# Shaping a minibinder against a DUF1653 protein

The binder covers a patch of β-strands and neighbouring loops on the DUF1653 domain-containing protein from Leptolyngbya boryana NIES-2135. The strands carry several valines and leucines, while the loops mix prolines, aromatic rings and acidic side chains. The binder is an 83-residue miniprotein built of helices and strands.

Target sequence: MQNFPKPGSVWFNNRQQKNYIVLGVVSPCAEIDDWEVLYRDEDWAEGQYRRRPLDEWHGTNRDGLPRFVVVTQAQ

Starting binder sequence: METRRERVRRDFLESFREVARMIREARTDEELLEVAEENVRRNREIARRYGLEVKVREFPSGGYEVEMPEEVGLGEGRIEVAR

Computed backbone of the complex, before any changes:
Amino acid sequence: MQNFPKPGSVWFNNRQQKNYIVLGVVSPCAEIDDWEVLYRDEDWAEGQYRRRPLDEWHGTNRDGLPRFVVVTQAQ
Amino acid sequence: METRRERVRRDFLESFREVARMIREARTDEELLEVAEENVRRNREIARRYGLEVKVREFPSGGYEVEMPEEVGLGEGRIEVAR
């Protein structure tokens, strides 16, 4: 059903050509399957996080490619 | 006049907004874990205020899943943190 990326896993964004680290999966209000992936740049020096809906995380970008492709699975 | 259900829902949503802000401000995995723990404390306190219970599950990786009472209709919240 839900495919939650594991915290600590590394994913490649096809459009931006950058790696991102998943920090966790967050839902402040999950009444309707509205989960968000919390993530940051792999080479990050600042602690700012980004959020993206889980469905978008697993979706395709404007070029028809997977938006994120797993690079390293977390344990 | 606000019903009991609306008041309970408002209290939980207000807390979720504050927790979301805390997540944005956290700089480390340790701080994110502290936020996850605070979220559990807040949810339990609000639930207790109304004679309700929340279900809490701890993840092996760190963090918590919190399932709201069905009466509030908010479903489950989750903060799973890499460590």
């Amino acid at each position: 059903m839900q495919n939650f990326p594991k915290p600590g896993s590394v994913w490649f964004n096809n459009r931006q050509q950058k790696n991102y680290i998943v920090l966790g999966v967050v839902s402040p209000c999950a009444e309707i399957d509205d989960w968000e992936v919390l993530y940051r740049d792999e080479d990050w020096a600042e602690g700012q996080y980004r959020r993206r809906p889980l469905d978008e995380w697993h979706g395709t970008n404007r070029d028809g490619l997977p938006r994120f492709v797993v690079v390293t699975q977390a344990q | 006049m606000e019903t009991r259900r609306e008041r309970v829902r408002r209290d939980f949503l207000e807390s979720f907004r504050e927790v979301a802000r805390m997540i944005r401000e956290a700089r480390t995995d340790e701080e994110l874990l502290e936020v996850a723990e605070e979220n559990v404390r807040r949810n339990r306190e609000i639930a207790r205020r109304y004679g309700l219970e929340v279900k809490v599950r701890e993840f092996p990786s760190g963090g918590y899943e919190v399932e709201m009472p069905e009466e509030v209709g908010l479903g489950e919240g989750r903060i799973e943190v890499a460590r």

All structures and all effects of sequence changes come from a model's predictions, not from measurement. Each round alters the parent sequence, meaning the best design so far, and is judged against it.

## The binder's helices, loops and third strand

Round 1 makes two changes in a binder loop, Leu74Gln and Gly75Asp, and computed binding goes down. The loop trades a hydrophobic side chain and a flexible glycine for polar residues. The model cannot place either the starting design or this variant reliably on the target, so no contact explains the drop.

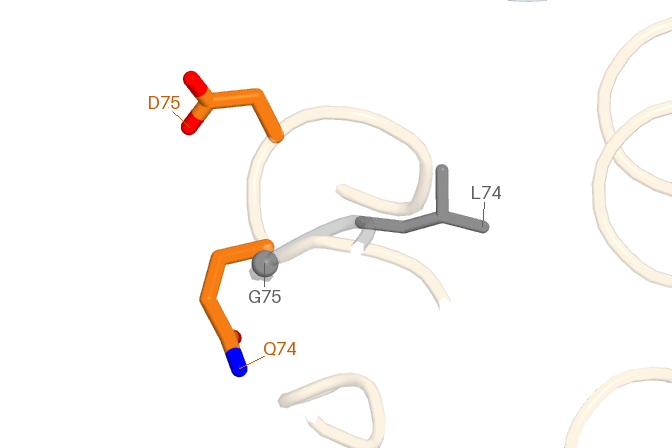
Leu74Gln and Gly75Asp, with the old binder overlaid on the new pose, old side chains gray and new ones orange; target residues, blue in close-ups, are too distant to appear. Each close-up shows one of several predicted models, with close polar atoms joined by dashes; some don't hold up in repeat predictions, and the text doesn't count them.

Round 2 tries Ala20Tyr in the first helix, which underperforms in silico. A methyl group gives way to a large aromatic ring, but the binder's position stays uncertain.

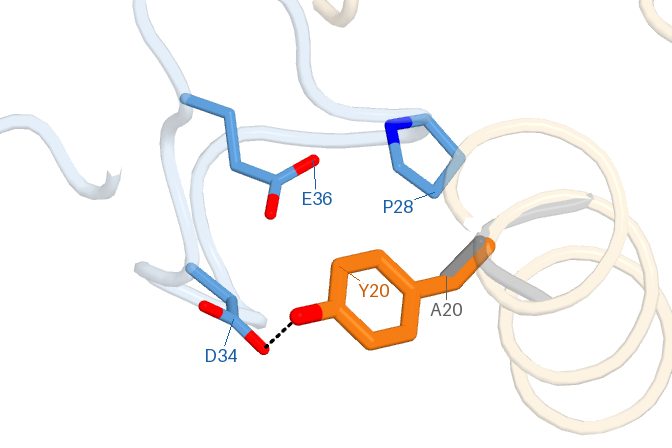
Ala20Tyr near target Pro28, Asp34 and Glu36, with the old binder overlaid on the new pose.

In round 3, Ile23Phe gives a poorer predicted binder. This second aromatic substitution, one turn along the same helix, also yields no dependable docking.

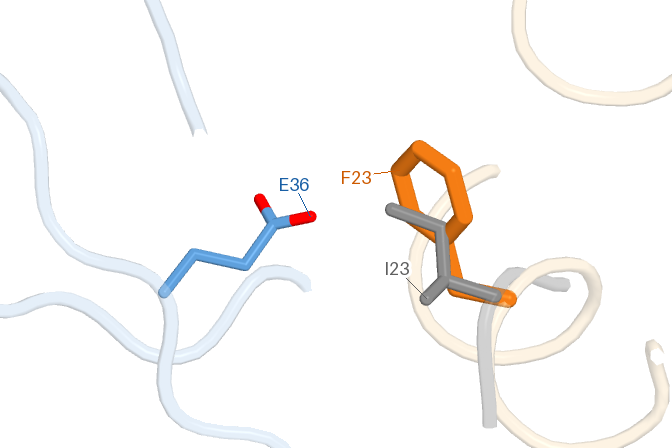
Ile23Phe near target Glu36, with the old binder overlaid on the new pose.

Round 4 pairs Arg27Tyr in a loop with Leu32Ser in the second helix, and the result is expected to be a weaker binder. A positive charge and an aliphatic side chain are removed together, with no trustworthy contacts to separate their effects.

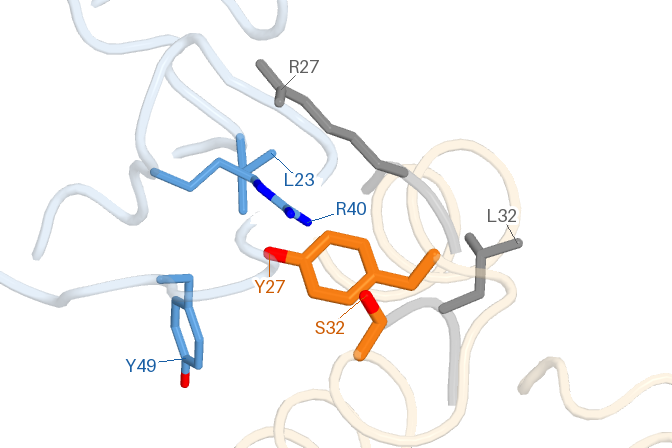
Arg27Tyr and Leu32Ser near target Leu23, Arg40 and Tyr49, with the old binder overlaid on the new pose.

Round 5 alters the third strand with Arg78Leu and Glu80Asp. Computed binding falls. Both side chains become shorter, and the complex remains ill defined.

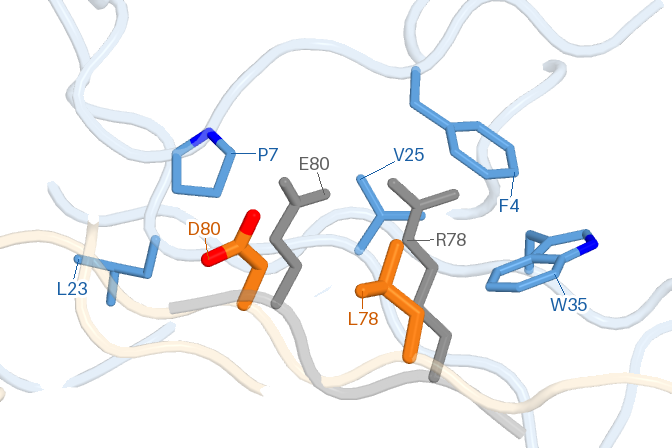
Arg78Leu and Glu80Asp with target Phe4, Pro7, Leu23, Val25 and Trp35.

With Asn43Ser in round 6, the design is less likely to bind, by the model. Shrinking this polar residue in the second helix brings no clear binding mode.

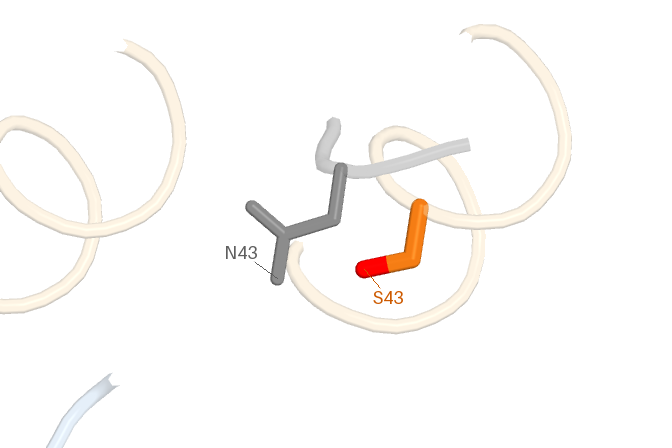
Asn43Ser, with no target residue near enough to draw.

Round 7 puts Gly77Leu into the third strand and underperforms in silico. Leucine adds bulk and limits backbone freedom, though the placement is too uncertain to say whether either matters.

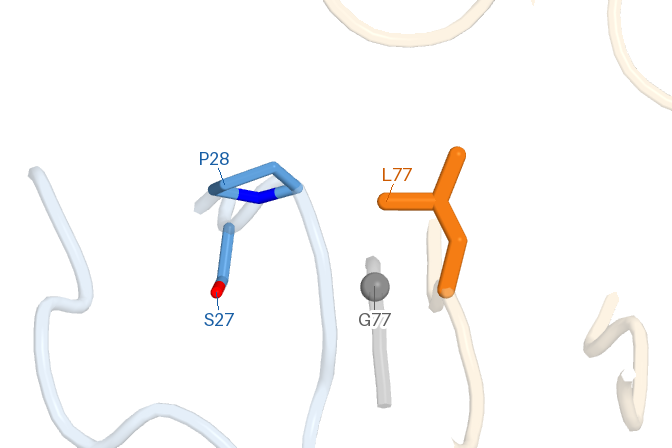
Gly77Leu with target Ser27 and Pro28.

Round 8 combines Leu74Ile in a loop with Glu80Asn in the third strand, giving a poorer predicted binder. One change moves a side-chain branch and the other removes a charge. There is still no reliable interface to inspect.

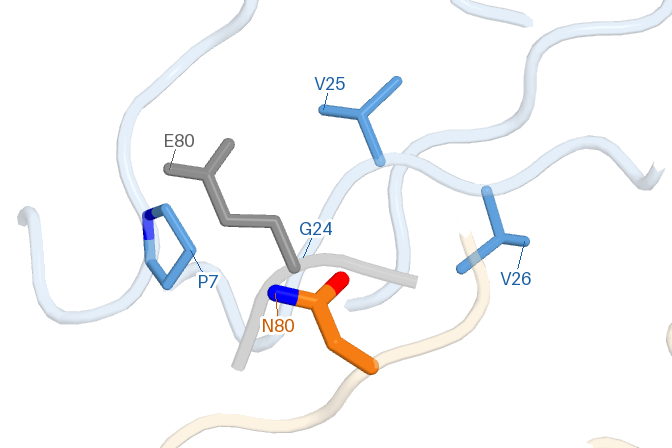
Glu80Asn with target Pro7, Gly24, Val25 and Val26.

Round 9 brings Phe16Val and Ile23Trp to the first helix, and computed binding drops. Shifting aromatic bulk along the helix does not settle the binder on the target. The starting design remains the parent sequence.

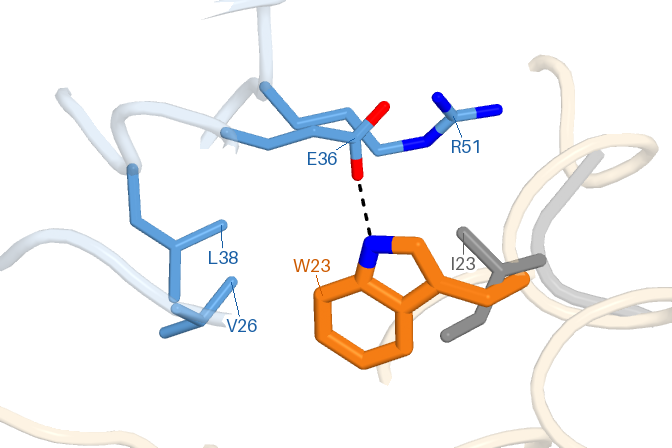
Ile23Trp near target Val26, Glu36, Leu38 and Arg51, with the old binder overlaid on the new pose.

## Target Leu23, Tyr49 and the surrounding surface

Round 10 combines Asp29Leu in the second helix with Ala82Leu near the C-terminus. The pair outperforms the parent sequence in silico and is carried forward. The model now places the binder with confidence: its Leu29 rests against target Leu23 and Tyr49, while its Leu82 lies against the same Leu23 and forms a backbone-to-backbone hydrogen bond with it.

Leucine plausibly suits this hydrophobic patch better than a charged aspartate, which is costly to bury, or an alanine, which covers little surface. The changes arrive together, so neither takes the credit alone.

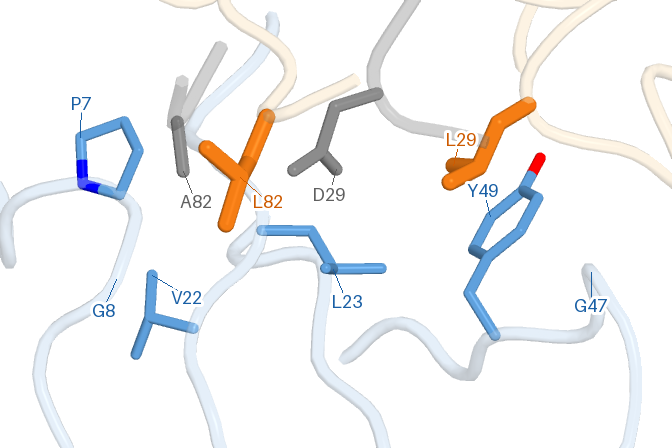
Asp29Leu and Ala82Leu with target Pro7, Gly8, Val22, Leu23, Gly47 and Tyr49.

Round 11 tries Arg9Val in the first helix with Arg27Glu in the following loop. Computed binding is about level, and the parent sequence stays. Binder Arg9 only brushes target Glu31, and valine keeps no consistent contact. Binder Arg27 grazes target Gln48 and Tyr49, much as the glutamate grazes Gly47 and Tyr49. Such marginal contacts seem to contribute little at this stage.

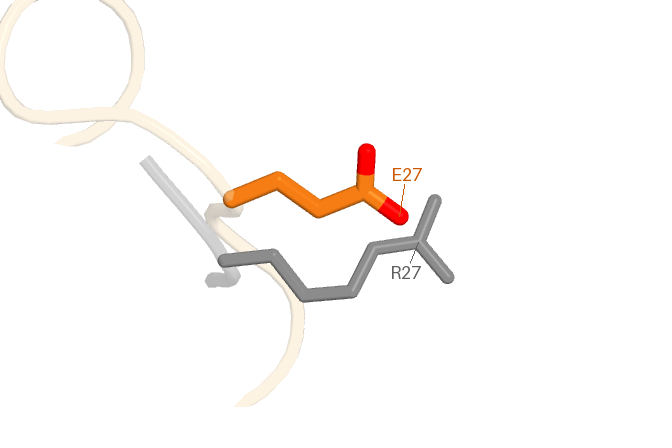
Arg27Glu, with no target residue near enough to draw.

In round 12, Glu80Asp on its own is expected to make a weaker binder and is dropped. Glu80, in the binder's third strand, leans on target Pro7 and pairs its backbone with target Val25. With aspartate, the docking becomes uncertain again. The charge is unchanged, so the cause may be the shorter reach toward Pro7 or aspartate's lower preference for strands.

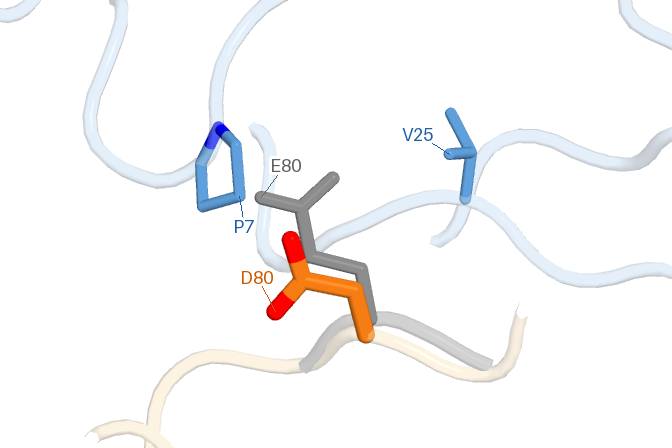
Glu80Asp with target Pro7 and Val25.

Round 13 joins Asn39His in the second helix to the reversion Leu82Ala. By the model, this variant is less likely to bind, and it is set aside. Beforehand, binder Asn39 just reaches target Pro28 and binder Leu82 holds target Leu23; afterwards there is no dependable placement. Losing the leucine's packing is a reasonable explanation, but the histidine could also be responsible.

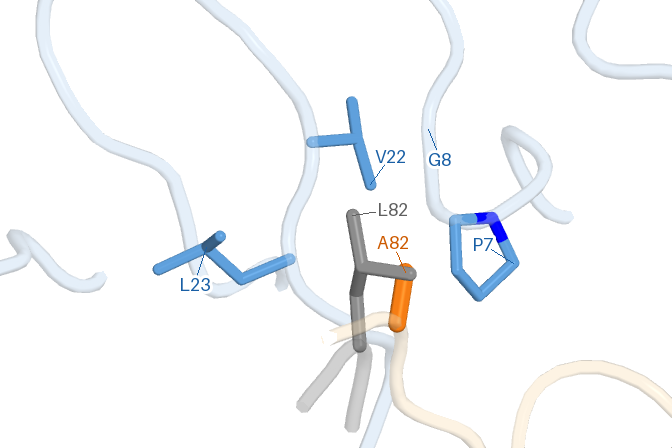
Leu82Ala with target Pro7, Gly8, Val22 and Leu23.

Round 14 tests Arg9Tyr, which performs much like the parent sequence in silico and is not kept. Tyrosine skims target Glu31 as arginine does, again suggesting that binder position 9 bears little load in this arrangement.

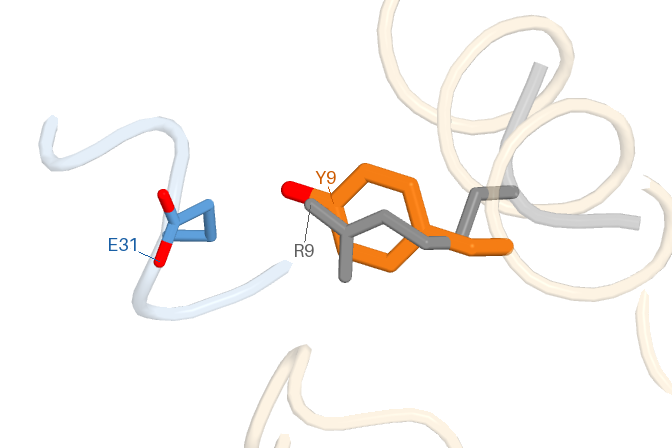
Arg9Tyr with target Glu31.

Round 15 places Ala26Asp in the loop between the helices. Computed binding goes up, and the variant becomes the parent sequence. Binder Ala26 has backbone hydrogen bonds to target Tyr49 and Arg51, whereas Asp26 has no lasting contact with the target.

The gains appear at its neighbours. Binder Arg24 forms a salt bridge with target Asp34, and binder Arg27 picks up a backbone hydrogen bond to target Tyr49, although binder Leu32 loses its packing against target Leu38. The aspartate may act indirectly, by changing how the loop sits.

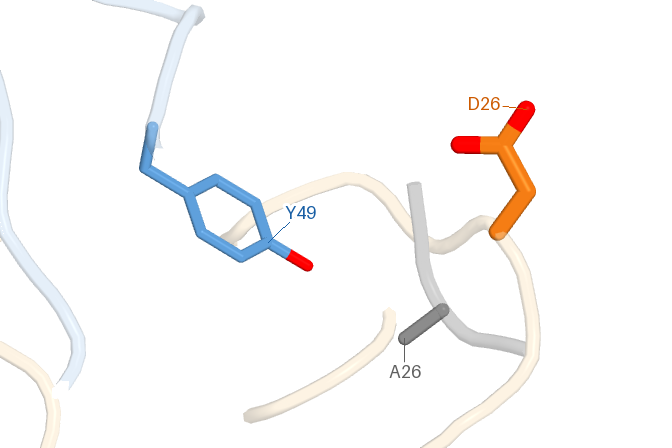
Ala26Asp with target Tyr49.

## The target strand from Val25 to Ser27

Round 16 makes Arg78Leu alone in the third strand, giving a poorer predicted binder that is discarded. Binder Arg78 lies against target Phe4, Val25 and Trp35 and shares a backbone hydrogen bond with target Ser27. Leucine keeps all of these except Phe4. Arginine's long chain and flat guanidinium group suit aromatic surfaces, and leucine appears too short to span this one.

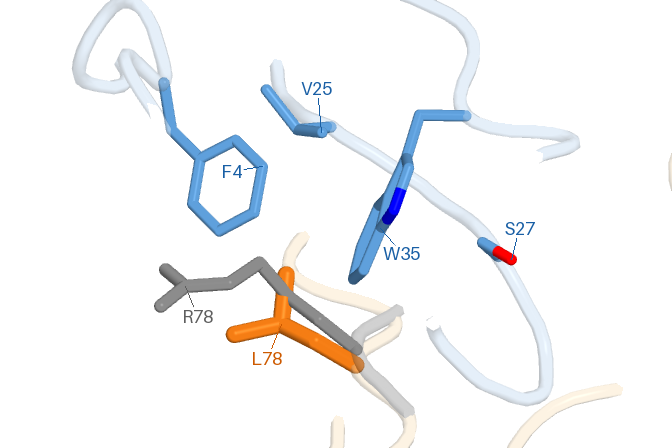
Arg78Leu with target Phe4, Val25, Ser27 and Trp35.

Round 17 changes the next residue, Ile79Arg. Computed binding falls sharply, and the parent sequence stands. Binder Ile79 sits against target Val26, a match of two β-branched hydrophobic residues well suited to strands. With arginine, the model no longer finds a convincing complex. A long, charged side chain at this nonpolar contact probably disrupts the strand pairing on either side.

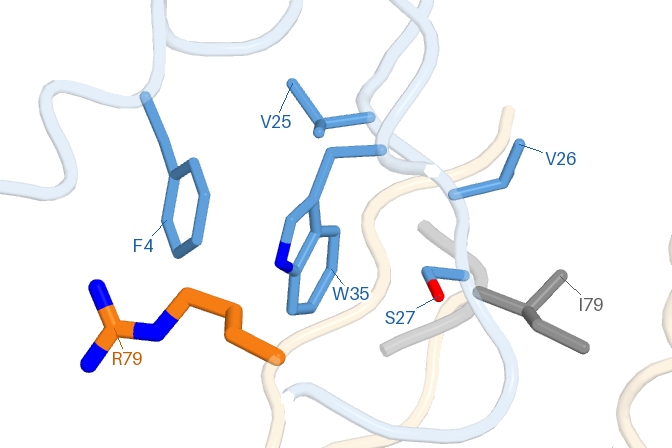
Ile79Arg overlaid on the earlier design's pose, with target Phe4, Val25, Val26, Ser27 and Trp35.

## The target loop from Pro28 to Asp33

Round 18 introduces Gly75Pro in the loop before the third strand. The variant is expected to be a much stronger binder and becomes the parent sequence. Glycine makes no persistent contact, while the proline ring fits against target Cys29, Ala30 and Glu31. Proline offers nonpolar surface and restricts the backbone, which may lower the cost of ordering the binder's loop.

The first helix's contacts shift as well. Binder Arg9 gains a salt bridge with target Glu31, binder Arg17 meets target Ile32, and binder Ala20 moves from target Pro28 to Asp33. Binder Arg24 loses its salt bridge with target Asp34, and binder Leu74 stops packing against target Glu31. The benefit may therefore reflect this wider adjustment as well as the ring itself.

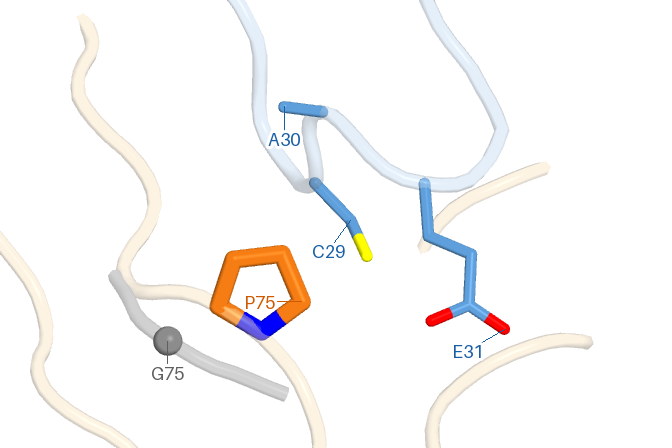
Gly75Pro with target Cys29, Ala30 and Glu31.

Round 19 pairs Asn39Trp in the second helix with Phe59Leu in the first strand. This is a better predicted binder, and both changes are kept. Where asparagine only grazes target Pro28, tryptophan packs against it and hydrogen-bonds to its backbone. An indole suits that role, offering both a broad face and an NH donor.

Binder position 59 has no regular target contact before or after. Tryptophan is thus the likelier contributor, but no variant isolates it, and Leu59 could act through the binder's fold.

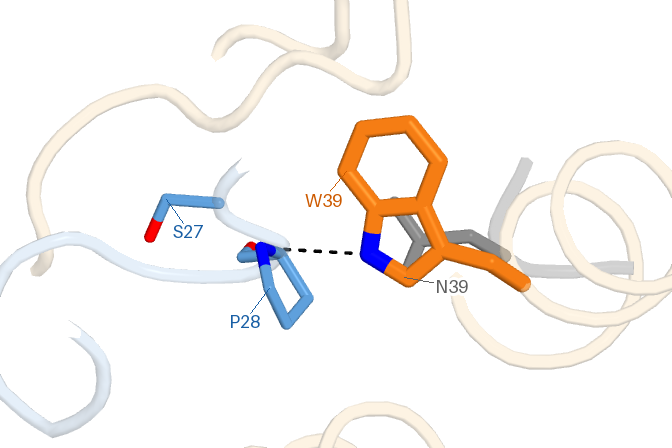
Asn39Trp with target Ser27 and Pro28.

## The whole interface

The best design overall comes from round 19 and carries Ala26Asp, Asp29Leu, Asn39Trp, Phe59Leu, Gly75Pro and Ala82Leu. It far outperforms the starting design in silico, and its interface is predicted with confidence.

Final binder sequence: METRRERVRRDFLESFREVARMIREDRTLEELLEVAEEWVRRNREIARRYGLEVKVRELPSGGYEVEMPEEVGLPEGRIEVLR

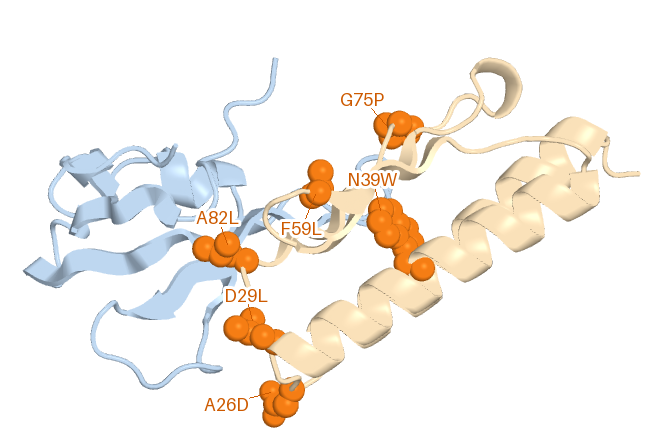
The final complex, with the target pale blue, the binder pale orange and side chains that differ from the start as orange spheres.

The predictions favor a binder that pairs its backbone with the target's strand, with binder positions 78, 80 and 82 bonded to target Ser27, Val25 and Leu23, respectively. Along this stretch they prefer a long arginine at 78 to reach target Phe4 and Trp35, a hydrophobic isoleucine at 79 against target Val26, and glutamate at 80 beside target Pro7. Leucines at binder positions 29 and 82, supported as a pair, cover the patch around target Leu23 and Tyr49.

At the target's loop, the model favors proline at binder position 75 and, less certainly, tryptophan at 39. The first helix completes this side of the modelled interface: binder Leu13, Phe16 and Arg17 gather around target Ile32, while binder Arg9 and Arg24 form salt bridges with target Glu31 and Asp33. Aspartate is preferred to alanine at binder position 26, apparently for its effect on nearby residues.

The changes to avoid, by these predictions, lie chiefly in the binder's third strand: shortening Arg78 to leucine, shortening Glu80 to aspartate and, above all, replacing the hydrophobic Ile79 with a charged arginine.